Interviewer: A proline sits in a loop of our target, a DUF4365 domain-containing protein from Chromobacteriaceae, and all three CDRs of the starting nanobody touch it.

The target is: MTAWRLVAYKQLNARQKENYNFQKLAAALADYGFNCLRLTDDWEGADFIACHVDGQTFLKVQLKGRLAFDRKYCGKNIHIAFRDGDHFYLYPHDVLLNDVMALGLVKGSDSWEQKGTYHFSSLSQKQLNLLRPYRIAPYRR

The starting binder is: QVQLQESGGGLVQAGGSLRLSCAASGNIVILINMGWYRQAPGKEREFVAAITLDGSTNYADSVKGRFTISRDNAKNTVYLQMNSLKPEDTAVYYCASLLIDYWGQGTQVTVSS

Here is the predicted structure of the unmutated complex.
Amino acid sequence: MTAWRLVAYKQLNARQKENYNFQKLAAALADYGFNCLRLTDDWEGADFIACHVDGQTFLKVQLKGRLAFDRKYCGKNIHIAFRDGDHFYLYPHDVLLNDVMALGLVKGSDSWEQKGTYHFSSLSQKQLNLLRPYRIAPYRR
Amino acid sequence: QVQLQESGGGLVQAGGSLRLSCAASGNIVILINMGWYRQAPGKEREFVAAITLDGSTNYADSVKGRFTISRDNAKNTVYLQMNSLKPEDTAVYYCASLLIDYWGQGTQVTVSS
């Protein structure tokens, strides 16, 4: 007797969540022509390289659990990807950091000024609107 | 191989209108989520507007109600309709493919008082 049952995401441990999110993100990117190649090391802050079938577009991607910024990624042409609900977001780190700072966030915070890191525990509607251009829509056809 | 080409900039009087175009050559991926940024002399580049593949739009507060972003997927072209222009809208306007961080060369918009 073999029956496959759904496994709730929150029941997964941290490594399993990472693998789950990578596979789902890679599947979404595949519809847009990307092949995702996992890195064995955290090379220059990237978890994987997204390689487009055009042979010319390559993204260095760090997979995070939430919207986050880190000073160590500045100037490194790093993309960040994360999951929120049923959506994946993929953003150029430095570009979105600048946009968020223009809204009066991140700059002046203790975490950013002292540690050079900042993350959002939850997303407001204003932050979701800012992120919408970076949403990877699931392909429905 | 992919190129983003802005056009439609120029000199216009305050209160006037311009329509910027951004034509892409290459594959469809570069036009998934597109945006406009602008940069005035001595200032940081700032977000203006964005449009997703499904047509959802997003605007900076400074341009809401005056600017409209739209797209024509058959022509691989994104537009920025700019109405009620003000001298502070003077800048170089850049078209961008937001997911892949790819940018055009920019087009100058100058609004005289």

How do we judge swaps in this binder?

Designer: Every structure and every effect on binding comes from computed models of the complex, with nothing measured. Each design is compared with the incumbent, the best so far. Numbering runs sequentially along each chain, without an antibody scheme, making that proline P133.

Interviewer: Binder I32 touches target Y32, L99 meets H79, L90 and Y134, and D101 rests on P92. Do I32V, L99D and D101V together gain affinity?

Designer: No, predicted affinity falls sharply, and no reliable pose emerges. A charge at 99 probably suits those hydrophobic neighbours poorly, though any of the swaps could contribute.

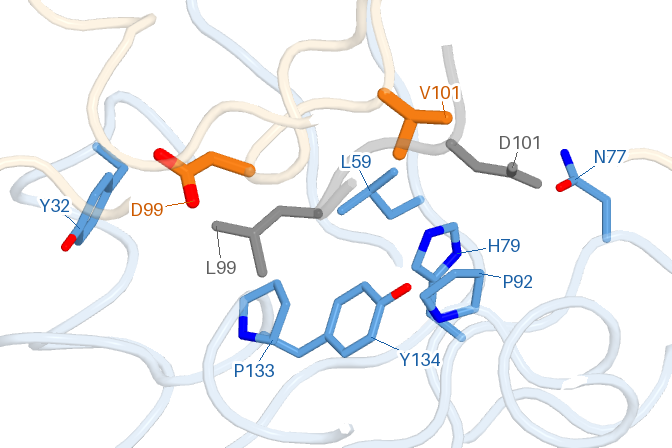
L99D and D101V near target H79, P92 and Y134, with old side chains gray, new ones orange and target residues blue. Only one of the repeated predictions is pictured each time, with dashes for its possible hydrogen bonds; only those that persist from model to model count as bonds in the text.

Interviewer: Binder N27 grazes target D54, T52 grazes R132 and P133, and L98 lies against P133 and Y134. Do N27D, T52R and L98V favour binding or disfavour it?

Designer: They strongly disfavour it in the model, which cannot place the binder confidently. Valine may be too short, or arginine may repel target R132.

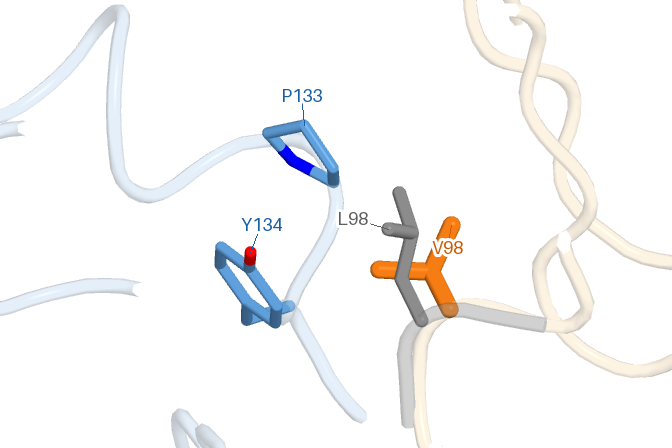
L98V beside target P133 and Y134.

Interviewer: Binder N33 hydrogen-bonds to the target backbone at P133 and R135, while binder D54 has no steady partner and S56 skims target R132. Assume N33V, D54Y and S56Q. Is binding predicted to drop?

Designer: Yes, steeply, with no dependable pose. Valine's side chain cannot make those hydrogen bonds, a plausible cause that this combination doesn't isolate.

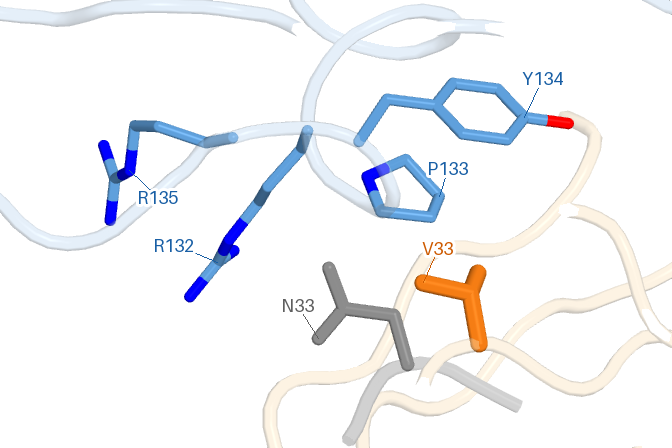
N33V beside target P133 and R135.

Interviewer: Binder N58 brushes target N129, L130 and P133, I100 contacts T57 and L59, and D101 contacts P92. Are N58R, I100D and D101S a gain-of-affinity set?

Designer: No, predicted affinity is far lower and the placement is uncertain. Aspartate near target L59 may be costly, but I can't separate it from its companions.

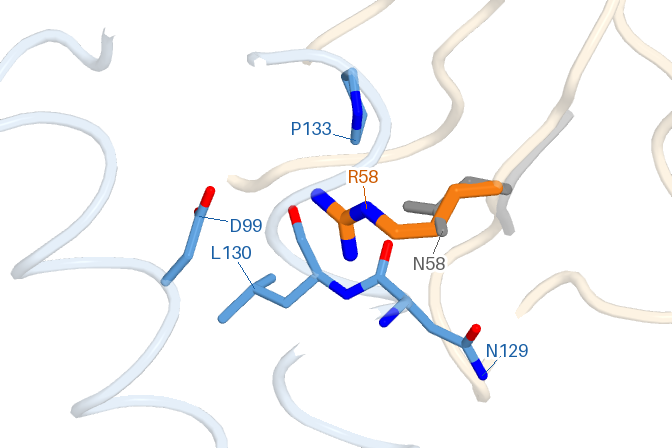
N58R near target N129, L130 and P133.

Interviewer: Take L98F alone, replacing the leucine on target P133 and Y134. Favourable or unfavourable?

Designer: Unfavourable, by prediction. Phenylalanine keeps both partners, but the binder shifts. Despite new contacts elsewhere, its framework Y37 loses a hydrogen bond to target D99, and its I100 leaves target T57. The ring seems to need more room than is available.

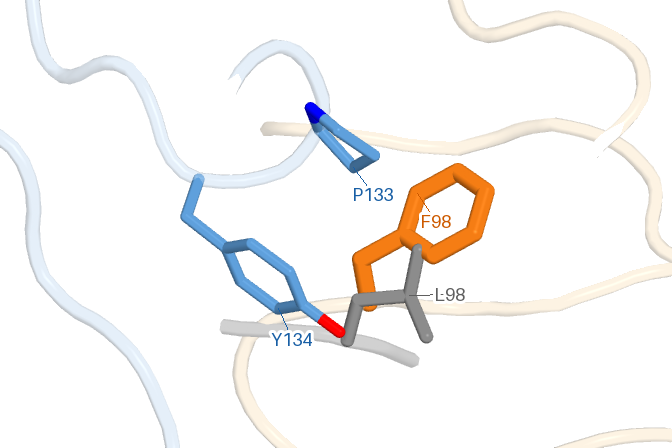
L98F beside target P133 and Y134.

Interviewer: Suppose L98W replaces that same leucine. Is binding expected to drop?

Designer: Yes, by a lot, and there is no convincing pose. Together with phenylalanine, this suggests that the spot against P133 and Y134 suits leucine's size and shape better than an aromatic ring.

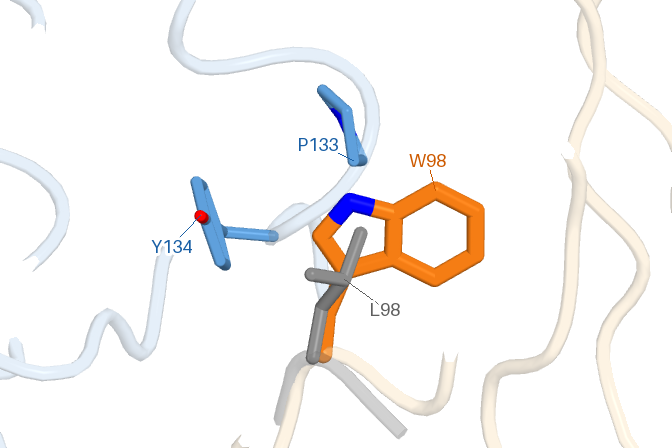
L98W with target P133 and Y134.

Interviewer: Binder L99 nestles against target L90 and Y134, its backbone bonded to H79. Is L99I a gain-of-affinity swap?

Designer: Yes, predicted affinity improves, and this becomes the incumbent. Isoleucine keeps those contacts and adds target I136, although binder I100 loses target T57. Branching closer to the backbone probably fits this hydrophobic patch better.

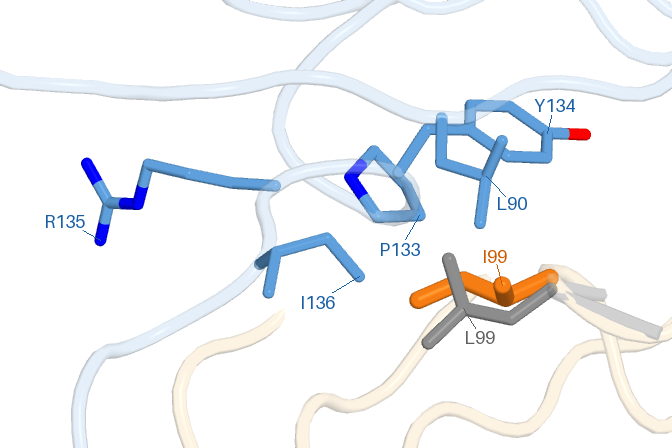
L99I among target L90, Y134 and I136.

Interviewer: Now binder L31 has no steady contact, S56 hydrogen-bonds to target R132, I100 lightly meets F34, L59 and H79, and D101 sits on P92. Do L31F, S56E, I100V and D101N favour binding or disfavour it?

Designer: They favour it in the prediction, so all four join L99I in the incumbent. E56 forms a salt bridge with target R132, while the other three positions keep much the same surroundings. Binder Y102 gains target T57, though I32 loses target Y32 and Y37 loses a bond to target Y134. The charge pair is an appealing explanation, but the gain belongs to the group.

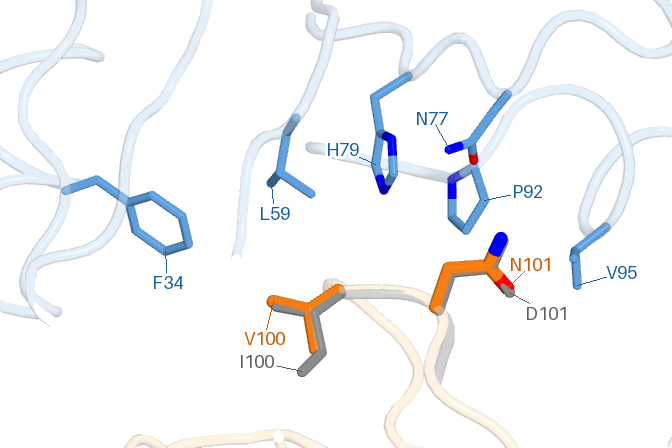
D101N and I100V near target F34, L59, H79 and P92.

Interviewer: Binder N58 just reaches target N129 and L130. With N58T introduced, is binding predicted to drop?

Designer: No, it's predicted to stay about level, so the incumbent stands. Threonine rests on target N129 and hydrogen-bonds to R132. Binder V29 gains target H52 while I28 loses target D54, so the changes may offset one another.

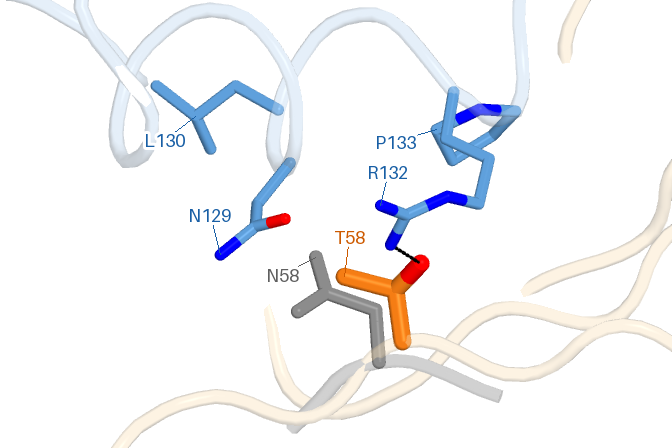
N58T near target N129, L130 and R132.

Interviewer: Binder N27 and F31 lack steady partners, L98 lies on target P133 and Y134, and V100 grazes F34, L59 and H79. Do N27R, F31S, L98D and V100F gain affinity?

Designer: No, computed affinity drops heavily, without a trustworthy pose. Putting a carboxylate where leucine covers two rings is one likely cost, and extra bulk at 100 could be another.

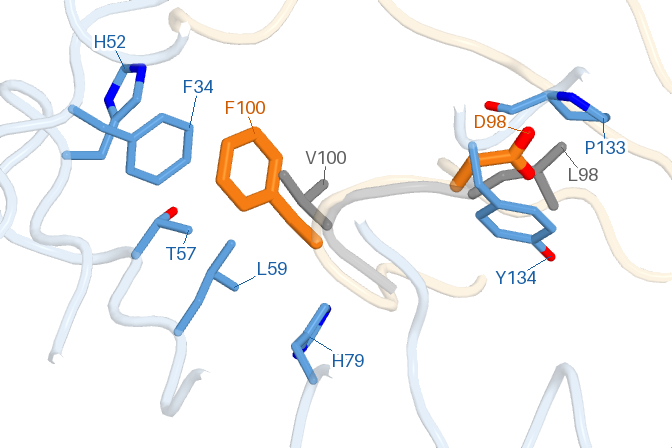
L98D and V100F laid onto the earlier design's pose, near target F34, L59, P133 and Y134.

Interviewer: Binder I28 touches target H52 and D54, N33 bonds to the backbone of P133, and L98 meets P133 and Y134. Do I28K, N33Y and L98Y help binding or hinder it?

Designer: They're predicted to hinder it greatly, leaving no settled pose. Two tyrosines may crowd target P133, consistent with the other aromatics at 98, though the lysine could matter too.

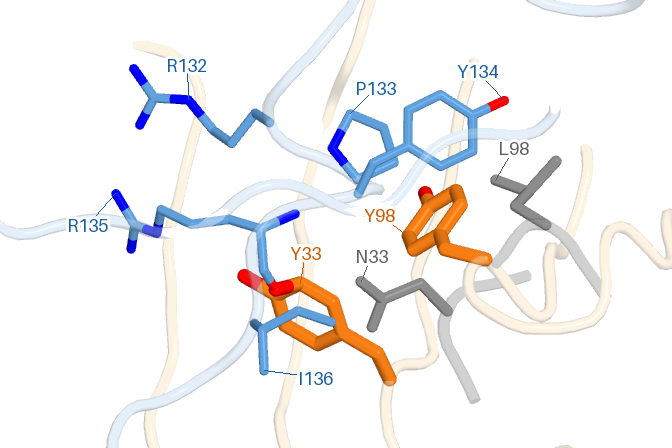
N33Y and L98Y around target P133, Y134 and R135.

Interviewer: Binder I30 and L53 make no steady contact, and N58 still skims target N129 and L130. Assume I30L, L53S and N58T. Is binding predicted to drop?

Designer: No, it's predicted to rise, and all three enter the incumbent. S53 touches and hydrogen-bonds to target Y32, T58 rests on P133, and L30 has no steady partner. Binder N27 now bonds to target D54 and V29 gains F34 and H52, while some contacts from binder I28, N33 and Y102 go. Since N58T alone is level, the serine's new bond is a plausible contributor, but no design isolates it.

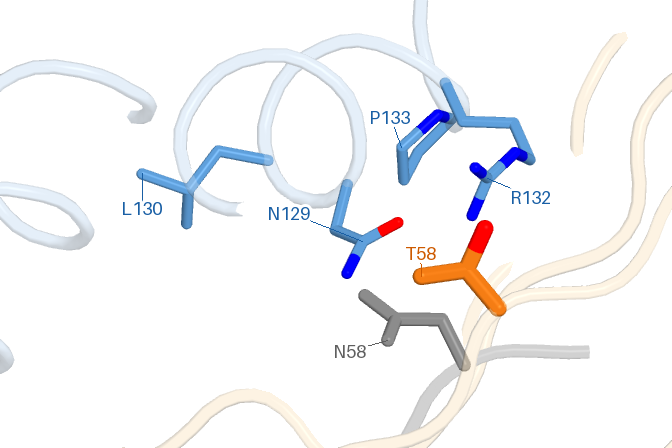
N58T with target N129, R132 and P133.

Interviewer: Binder T52 now hydrogen-bonds to target R135, T58 touches P133 and N101 touches P92. Are T52Y, T58K and N101L gain-of-affinity swaps?

Designer: No, together they greatly reduce predicted affinity. Y52 lies against target R132 and P133, K58 only grazes N129, and L101 adds V95. The binder shifts, and its Y37 loses target D99. The larger side chains may gain local packing at the expense of the overall fit.

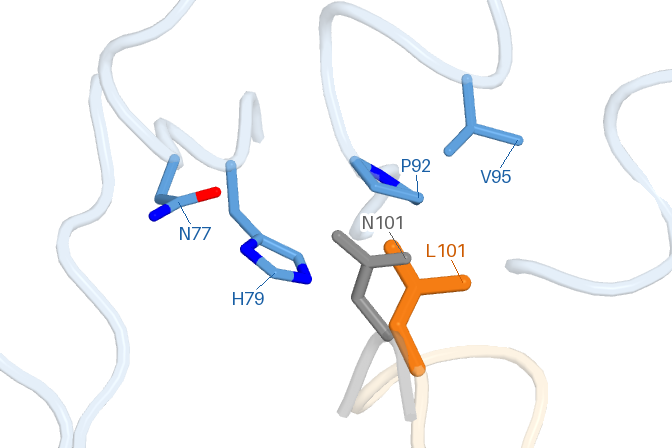
N101L near target P92 and V95.

Interviewer: Binder A50 sits on target P133, binder D54 forms a salt bridge with R135 and touches A137, and N101 meets P92. Do A50Y, D54T and N101M favour binding or disfavour it?

Designer: They strongly disfavour it, as modelled. Y50 adds target R132 and M101 adds V95, but T54 gives up the salt bridge, and binder Y37 loses its bonds to target D99 and Y134. The added packing apparently fails to repay those polar losses.

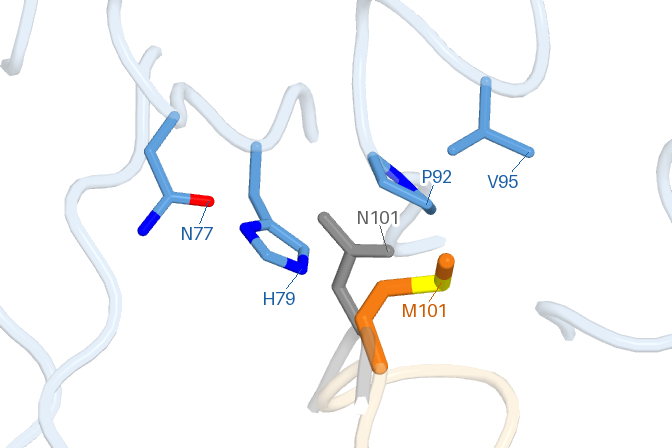
N101M near target P92 and V95.

Interviewer: Suppose T52D alone replaces the threonine bonded to target R135. Is binding expected to drop?

Designer: Yes, it's predicted to drop. Aspartate forms a salt bridge with target R132 instead, while binder V29 loses target F34 and T57, and S53 loses its packing against Y32. The new pairing may draw the binder away from those contacts.

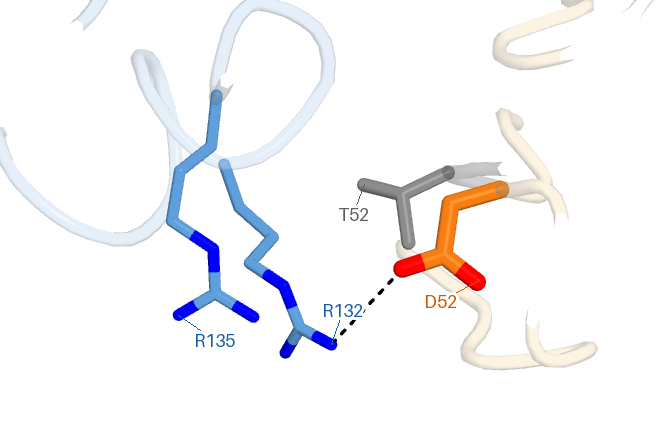
T52D with target R132 and R135.

Interviewer: Which design comes out best overall?

Designer: The incumbent carrying I30L, L31F, L53S, S56E, N58T, L99I, I100V and D101N. Its predicted binding is far better than the starting binder's, and its interface is modelled with confidence.

Its sequence is: QVQLQESGGGLVQAGGSLRLSCAASGNIVLFINMGWYRQAPGKEREFVAAITSDGETTYADSVKGRFTISRDNAKNTVYLQMNSLKPEDTAVYYCASLIVNYWGQGTQVTVSS

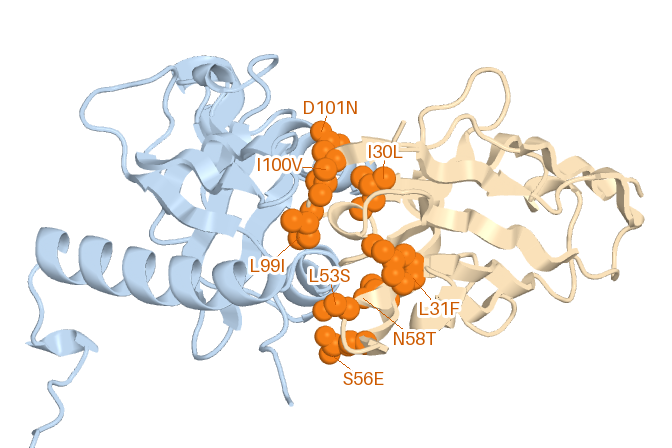
The whole final complex, with the target pale blue, the binder pale orange and side chains that differ from the start as orange spheres.

Interviewer: So what does this target want from a binder?

Designer: The predictions favour a close fit around target P133 and Y134. That means leucine at binder position 98, isoleucine at 99 reaching target L90 and I136, and compact A50 and T58 on the proline. Binder V29 adds hydrophobic packing against target F34, H52 and T57.

Around that core, they favour well-placed polar groups. Binder N33 bonds to the target loop's backbone, Y37 to target D99 and Y134, T52 to R135, and S53 to Y32. The binder's acidic D54 and E56 pair with target R135, and E56 also with R132. Several of these preferences rest on contacts and grouped swaps, so they are less certain than those at 52, 98 and 99.

The models argue against aromatics at 98 and aspartate at 52, even though the latter makes a salt bridge. More tentatively, they discourage aspartate at 98 to 100, bulky residues at 33, 50 and 52, and extra packing that costs binder Y37 its hold on target D99.